# Mutating a nanobody against a helix-turn-helix regulator

The target is a helix-turn-helix transcriptional regulator from Peptostreptococcaceae, or possibly one domain of it.

Target sequence: MINNQTLGDKIKSARKNKGLKQSELSNLLGIRNTTVSSWENNSSKPDINILELLCGILDVSPNFFFNTDNKENITIKELELIRKYRLLDNRGKDTINSLIDIQLSSSDNYFKE

Starting nanobody, numbered sequentially along the chain: QVQLVESGGGLVQPGGSLRLSCAASGFTFSDYAMNWYRQVPGQGLEWVTSIAVDGNLYYADSVKGRFTVSRDNPKSTVSLQMNSLKPEDTGVYYCMAISDGERIELHWGQGTQVTVSS

A model of the two together, with the target as the first chain:
Amino acid sequence: MINNQTLGDKIKSARKNKGLKQSELSNLLGIRNTTVSSWENNSSKPDINILELLCGILDVSPNFFFNTDNKENITIKELELIRKYRLLDNRGKDTINSLIDIQLSSSDNYFKE
Amino acid sequence: QVQLVESGGGLVQPGGSLRLSCAASGFTFSDYAMNWYRQVPGQGLEWVTSIAVDGNLYYADSVKGRFTVSRDNPKSTVSLQMNSLKPEDTGVYYCMAISDGERIELHWGQGTQVTVSS
């Protein structure tokens, strides 16, 4: 448990990699420095909408924050798709899954990444 | 009711200029930081520029020296002057307002299309 790769640690690391002080990140977002400090020290968590902004501002993929090992980057657009998918009921999810399967089965060229 | 309405988008040749405007209503404009984001279809949302409540200006590296953001608090507007436009600047440009009160509040505009093409 020496692993200290918390979400706050990752936010701090990304901020420092962009050369930003906490005060500069808070000013850029339009929020209090204490809010950014509370994220970085793990007293609070930014919600998903703020994490989407942080990805854009700090130039990191969502995988950076979620510690995904799969070598696949999840883009901000893909995160939004997942958020919308989660709002669907079971029939809606089944419908979307079926449409995806149909599109994949009808293509001469699928997946390159 | 909160509204952000972008305008000023259009088709322009490479090297040209456009000025975008975002008119805000329904909230205390001076309490919000104002941001411009852009999105190319099939790609993620890209941060372009911010102007903080205190007036500090921040720019993405890809637009520094070419774009200038400003705000007019009495008129509740934010503007983006875009010069020396390139095809990679093409996208839908969104105005976004954010403030940190008891909860973080953010509001998005509907977007205005900018197309840089010969």

Nothing here is measured in a lab: every structure and every effect comes from computational prediction.

## The binder's CDR1

The starting nanobody has no reliable placement on the target, so its Asn35, in CDR1, has no contacts to describe. What does Asn35→Pro do?

Prediction: Predicted affinity is much higher, and this mutant becomes the parent sequence. Pro35 only grazes target Leu28, too little to explain the gain. Proline restricts the backbone, so it may help indirectly by shaping the binding surface.

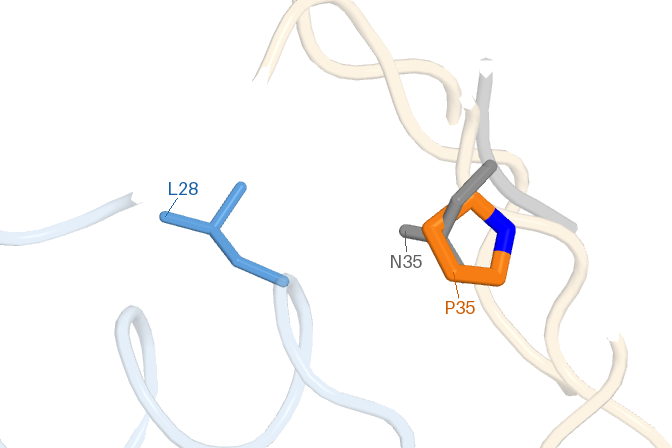
Asn35→Pro beside target Leu28, with the old side chain in gray, the new one in orange and target residues in blue. Each close-up shows one of several predicted models, with close polar atoms joined by dashes; only those that persist from model to model count as bonds in the text.

## CDR3 and the target's loop

Binder Asp100, in CDR3, packs against Ile31 and Arg32 in a target loop. It forms a salt bridge and backbone-mediated hydrogen bonds with Arg32, and also hydrogen bonds to target Thr35. How does Asp100→Ser fare?

Prediction: Predicted binding is greatly reduced, and the complex has no dependable model. Serine can hydrogen bond, but it is shorter and uncharged, so it probably cannot maintain this network.

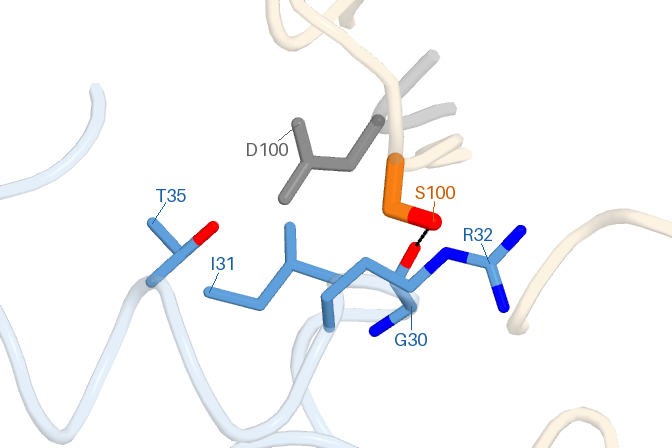
Asp100→Ser with target Gly30, Ile31, Arg32 and Thr35.

Nearby in CDR3, Ile98 lightly brushes target Leu29, Gly30, Ile31 and Leu53. What happens on this hydrophobic patch with Ile98→Phe?

Prediction: The mutant underperforms badly in silico, and its placement becomes uncertain. Light contact need not mean spare room, and a rigid ring may not fit where the branched isoleucine does.

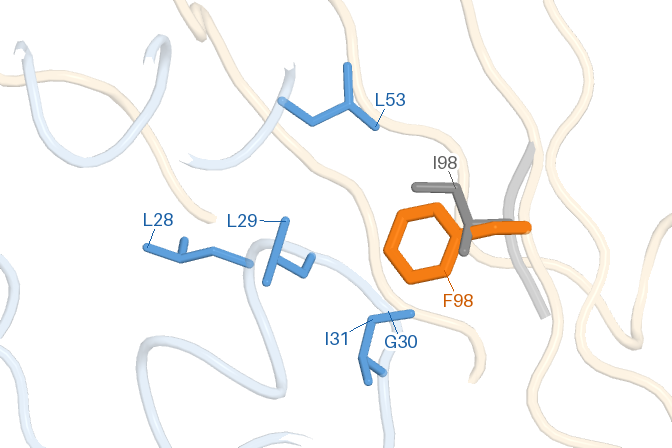
Ile98→Phe laid onto the parent's pose, with target Leu28, Leu29, Gly30, Ile31 and Leu53.

And Ile98→Met, which offers the same patch a flexible, unbranched side chain?

Prediction: Predicted affinity decreases sharply. Met98 does pack against target Leu29 and Leu53, while binder Ala52 and Asp54 engage target Asn27 and binder Ile104 reaches target Trp39. However, binder Tyr58 loses its hydrogen bond to Asn27, and Asp100 loses a backbone hydrogen bond to Arg32. Tighter local packing seems to come at the cost of shifting the wider interface.

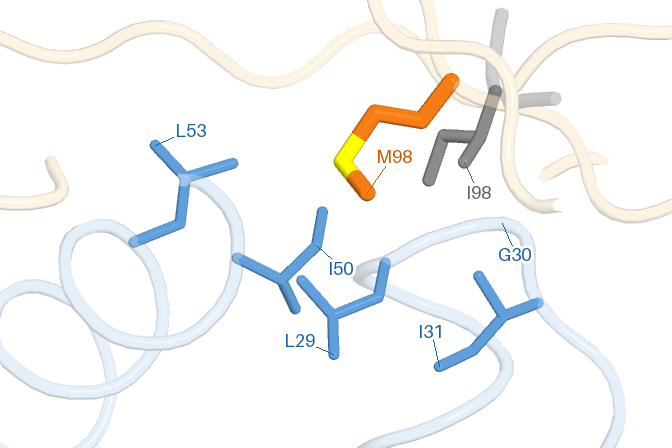
Ile98→Met with target Leu29, Gly30, Ile31, Ile50 and Leu53.

Back at binder Asp100, the partner of target Arg32 and Thr35, what is the effect of Asp100→Tyr?

Prediction: This mutation is predicted to weaken binding severely, leaving no trustworthy pose. An aromatic ring can stack against arginine, but here it apparently cannot replace a compact carboxylate.

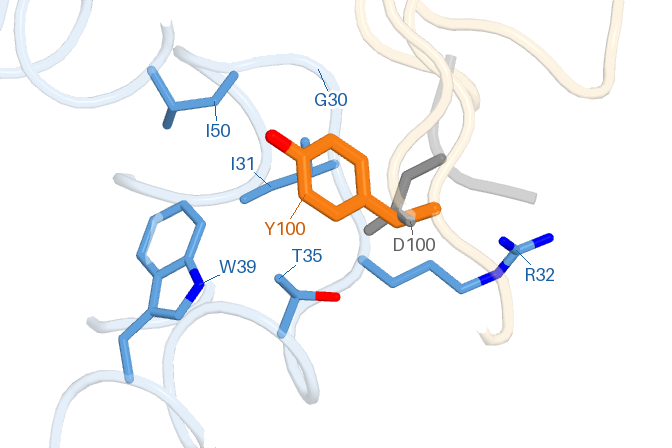
Asp100→Tyr with target Ile31, Arg32, Thr35 and Trp39.

Asp100→Lys reverses the charge that the binder presents to Arg32. Which way does the result go?

Prediction: Predicted affinity is far lower, and the nanobody has no clear position. Lysine cannot form the salt bridge and may repel the arginine, although the neutral replacements suggest that losing aspartate is damaging enough.

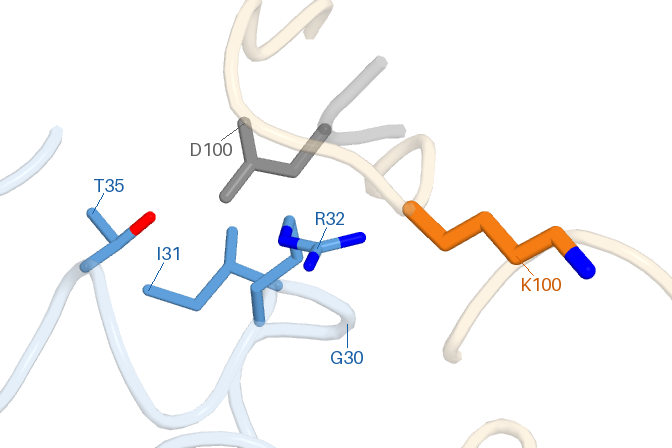
Asp100→Lys with target Gly30, Ile31, Arg32 and Thr35.

## CDR2, CDR3 and the target's helices

In CDR2, Tyr58 hydrogen bonds to target Asn27 and packs against both Asn27 and Leu28, which lie in a helix. What follows from Tyr58→Asp?

Prediction: Predicted binding is heavily reduced, with no reliable arrangement of the two proteins. Aspartate can accept hydrogen bonds, but it probably lacks the reach and broad surface that let tyrosine serve both residues.

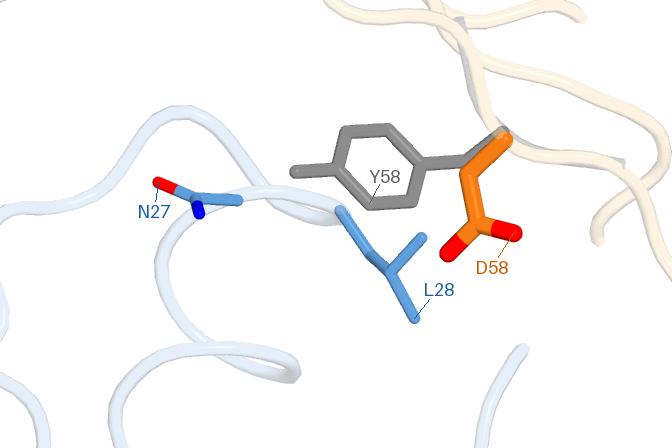
Tyr58→Asp laid onto the parent's pose, with target Asn27 and Leu28.

Leu106, late in the binder's CDR3, rests against Leu53 on another target helix. How does Leu106→Asn, a polar residue of similar size, compare?

Prediction: It falls far below the parent sequence in silico and yields no convincing complex. An amide facing leucine would give up water without gaining a hydrogen-bond partner, which suggests that this contact needs to be nonpolar.

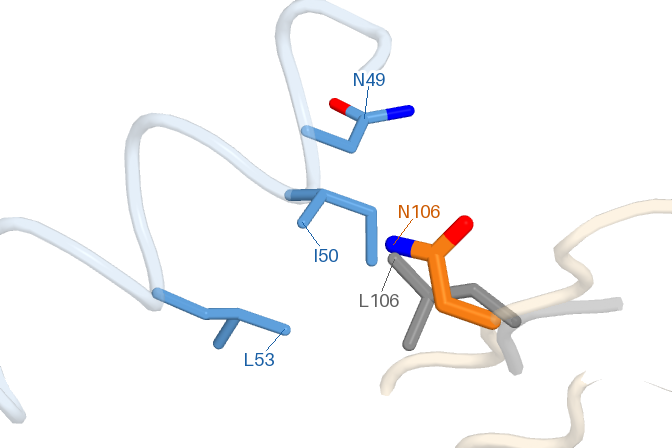
Leu106→Asn with target Asn49, Ile50 and Leu53.

Ser50, in CDR2, packs against target Leu28 and hydrogen bonds to its backbone. What does Ser50→Glu bring?

Prediction: Predicted affinity drops steeply, and the pose is no longer well defined. Glutamate is longer and lacks the hydroxyl that can donate to a backbone carbonyl, so it likely crowds the site while burying a charge.

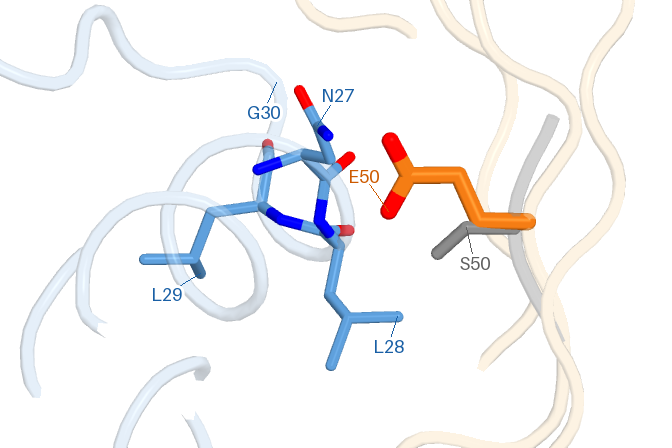
Ser50→Glu laid onto the parent's pose, with target Asn27, Leu28, Leu29 and Gly30.

Histidine can both donate and accept hydrogen bonds. What happens when Asp100→His places it in the binder's network with target Arg32 and Thr35?

Prediction: Binding is predicted to weaken greatly, and no firm placement emerges. Hydrogen-bonding ability alone appears insufficient without aspartate's charge and shape.

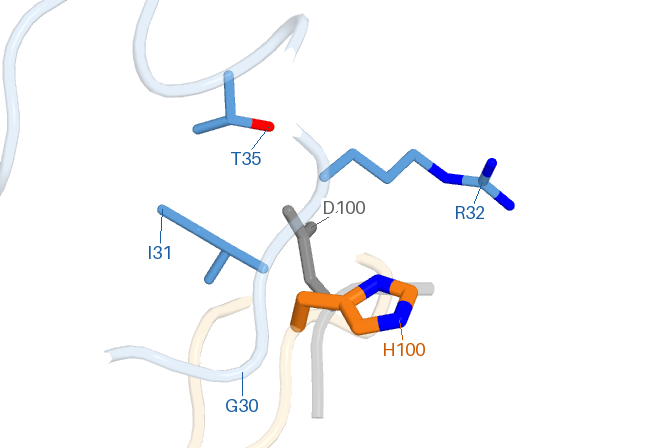
Asp100→His with target Gly30, Ile31, Arg32 and Thr35.

Ala52, in CDR2, makes only glancing contact with target Asn27. What comes of lengthening it with Ala52→Gln?

Prediction: Predicted binding is essentially unchanged, and the parent sequence keeps alanine. Gln52 packs against Asn27 and hydrogen bonds to its backbone. Binder Ile98 settles onto target Gly30 and Ile31, and Ile104 onto Trp39, but binder Ser50 stops packing against Leu28. The position evidently has room, though this loss and the cost of taking an amide out of water may offset the gains.

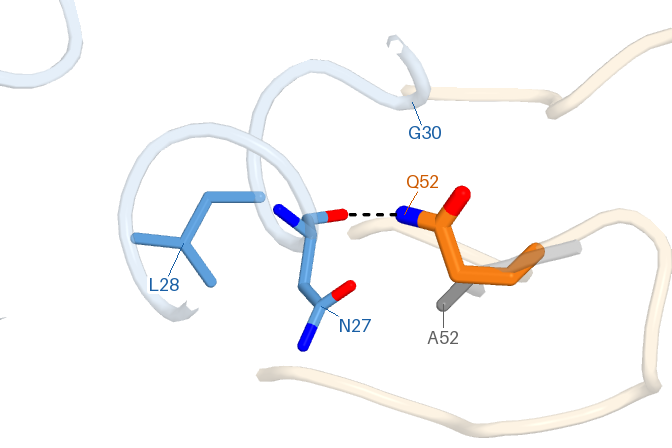
Ala52→Gln with target Asn27, Leu28 and Gly30.

Ala52→Glu puts a side chain of nearly glutamine's shape, but negatively charged, at the same spot beside Asn27. How does it do?

Prediction: Predicted affinity is much lower, and the binding arrangement is unresolved. Since glutamine is tolerated, size is an unlikely cause. Glutamate's side chain cannot donate a hydrogen bond, and its charge is probably costly to bury here.

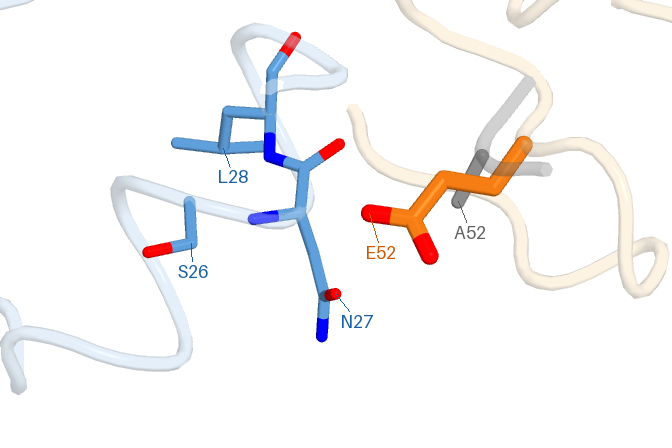
Ala52→Glu laid onto the parent's pose, with target Ser26, Asn27 and Leu28.

## Where CDR3 and CDR2 meet the loop and its neighbors

Binder Ile98 still sits lightly against target Leu29, Gly30, Ile31 and Leu53. What is the result of Ile98→Gln?

Prediction: The mutant strongly underperforms in silico, with no credible pose. A polar amide is a poor match for these nonpolar neighbors. Taken with phenylalanine and methionine, this suggests that isoleucine's compact, branched shape matters as well as its hydrophobicity.

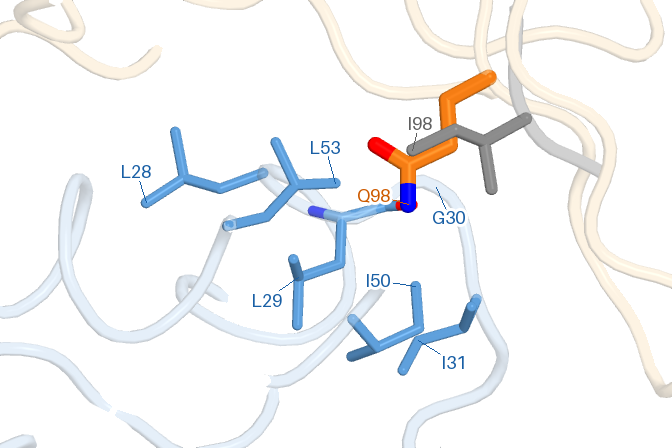
Ile98→Gln with target Leu29, Gly30, Ile31 and Leu53.

Asp100→Leu keeps roughly the outline of the binder's aspartate against Ile31, Arg32 and Thr35, but makes it nonpolar. How does that compare?

Prediction: Predicted binding is again sharply reduced, and the complex cannot be placed with confidence. Leucine's side chain offers neither a salt bridge nor hydrogen bonds. The simplest reading of these substitutions is that the site depends on the carboxylate.

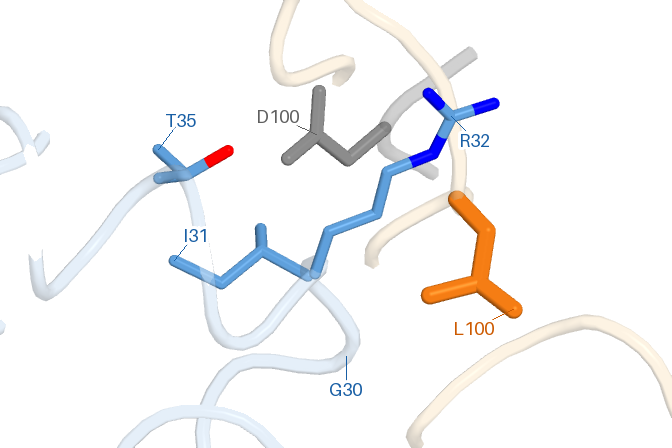
Asp100→Leu with target Gly30, Ile31, Arg32 and Thr35.

Binder Ser50 holds target Leu28 through packing and a hydrogen bond to its backbone. What about Ser50→Thr, which adds a methyl group?

Prediction: Predicted affinity increases, and the mutant, carrying Pro35 and Thr50, becomes the parent sequence. Thr50 makes the same contacts as serine, so these do not explain the gain. Unlike glutamate, it keeps a short hydroxyl side chain, and its methyl may steady that group or fill a little space.

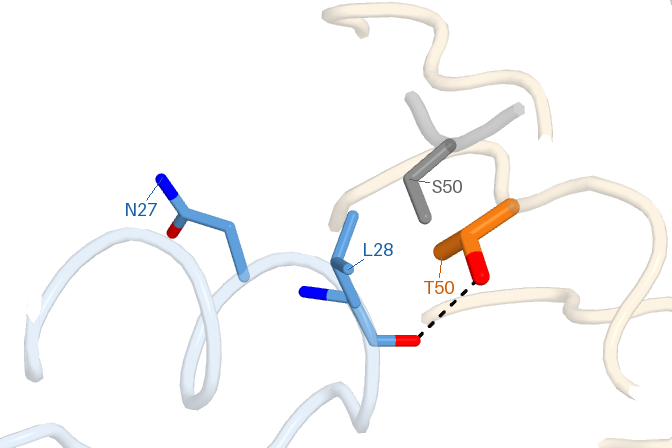
Ser50→Thr with target Asn27 and Leu28.

In this parent sequence, Ala52 still only skims target Asn27. What does Ala52→Leu change?

Prediction: The mutation is predicted to strengthen binding, and Leu52 joins the parent sequence. It packs against Asn27, while binder Ile98 gains packing on target Ile31 and Ile104 on Trp39. Glutamine brings similar contacts without a net benefit, so leucine's advantage may lie in filling the space without burying a polar group. The comparison is imperfect, because glutamine is tested alongside Ser50.

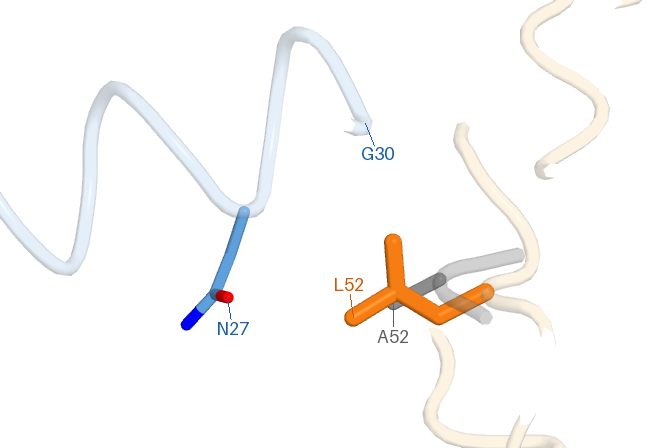
Ala52→Leu with target Asn27 and Gly30.

Gly101, next to Asp100 in CDR3, has just a faint contact with target Arg32. What happens with Gly101→Pro?

Prediction: Predicted affinity is far lower, with no dependable pose, so glycine stays. Glycine allows backbone angles that proline forbids, and the mutation may distort the turn that presents Asp100 to the target.

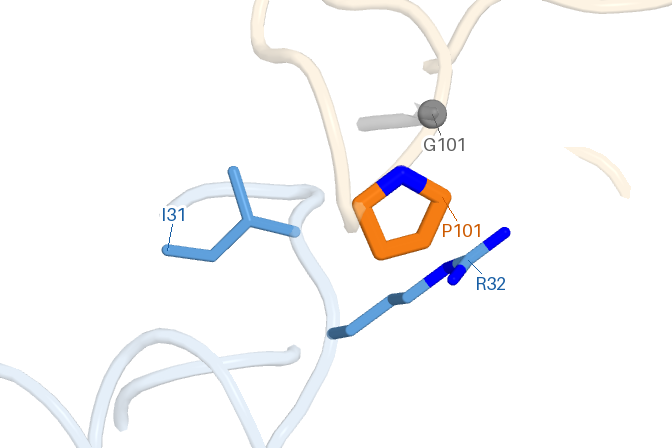
Gly101→Pro laid onto the parent's pose, with target Ile31 and Arg32.

## What this target wants from a binder

The best design carries Asn35→Pro/Ser50→Thr/Ala52→Leu. It far outperforms the starting nanobody in silico and has a confidently predicted interface.

Final sequence: QVQLVESGGGLVQPGGSLRLSCAASGFTFSDYAMPWYRQVPGQGLEWVTTILVDGNLYYADSVKGRFTVSRDNPKSTVSLQMNSLKPEDTGVYYCMAISDGERIELHWGQGTQVTVSS

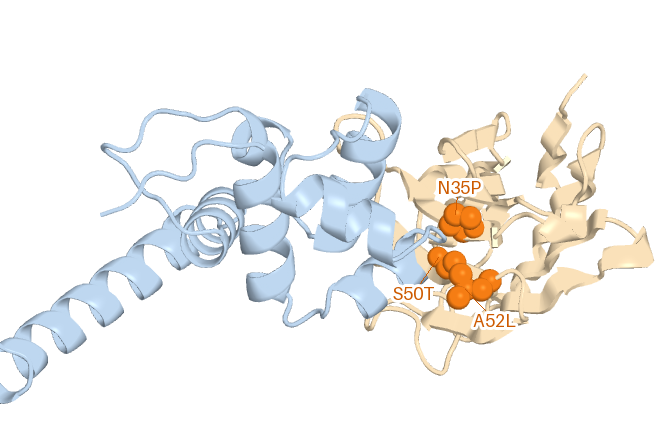
The whole final complex, with the target in pale blue, the binder in pale orange and the side chains that differ from the start as orange spheres.

At the target's loop, the predictions favor aspartate at binder position 100, hydrogen bonding to Arg32 and Thr35. Its salt bridge appears in an earlier parent but not in the final model, so charge may be only part of its value. They also favor a branched Ile98 against Gly30 and Ile31, and glycine over proline at 101.

At target Asn27 and Leu28, the predictions favor a small hydroxyl side chain at binder position 50, preferably threonine, a nonpolar leucine at 52 and tyrosine at 58. In CDR1 they favor Pro35, whose large benefit is probably structural.

Target Leu53 is covered by binder Leu106, which appears to need its hydrophobic character, along with Met96 and framework Tyr37. Binder Trp47 packs against target Leu28 and Ile57, and Ile104 against Ile31, Trp39 and Ile50. Of these binder positions, only 106 is tested by mutation.

The predictions argue against acidic residues at binder positions 50, 52 and 58, polar amides at 98 and 106, longer or bulkier side chains at 98, and every tested replacement of Asp100. They favor modest nonpolar additions in CDR2 that leave the existing hydrogen bonds intact.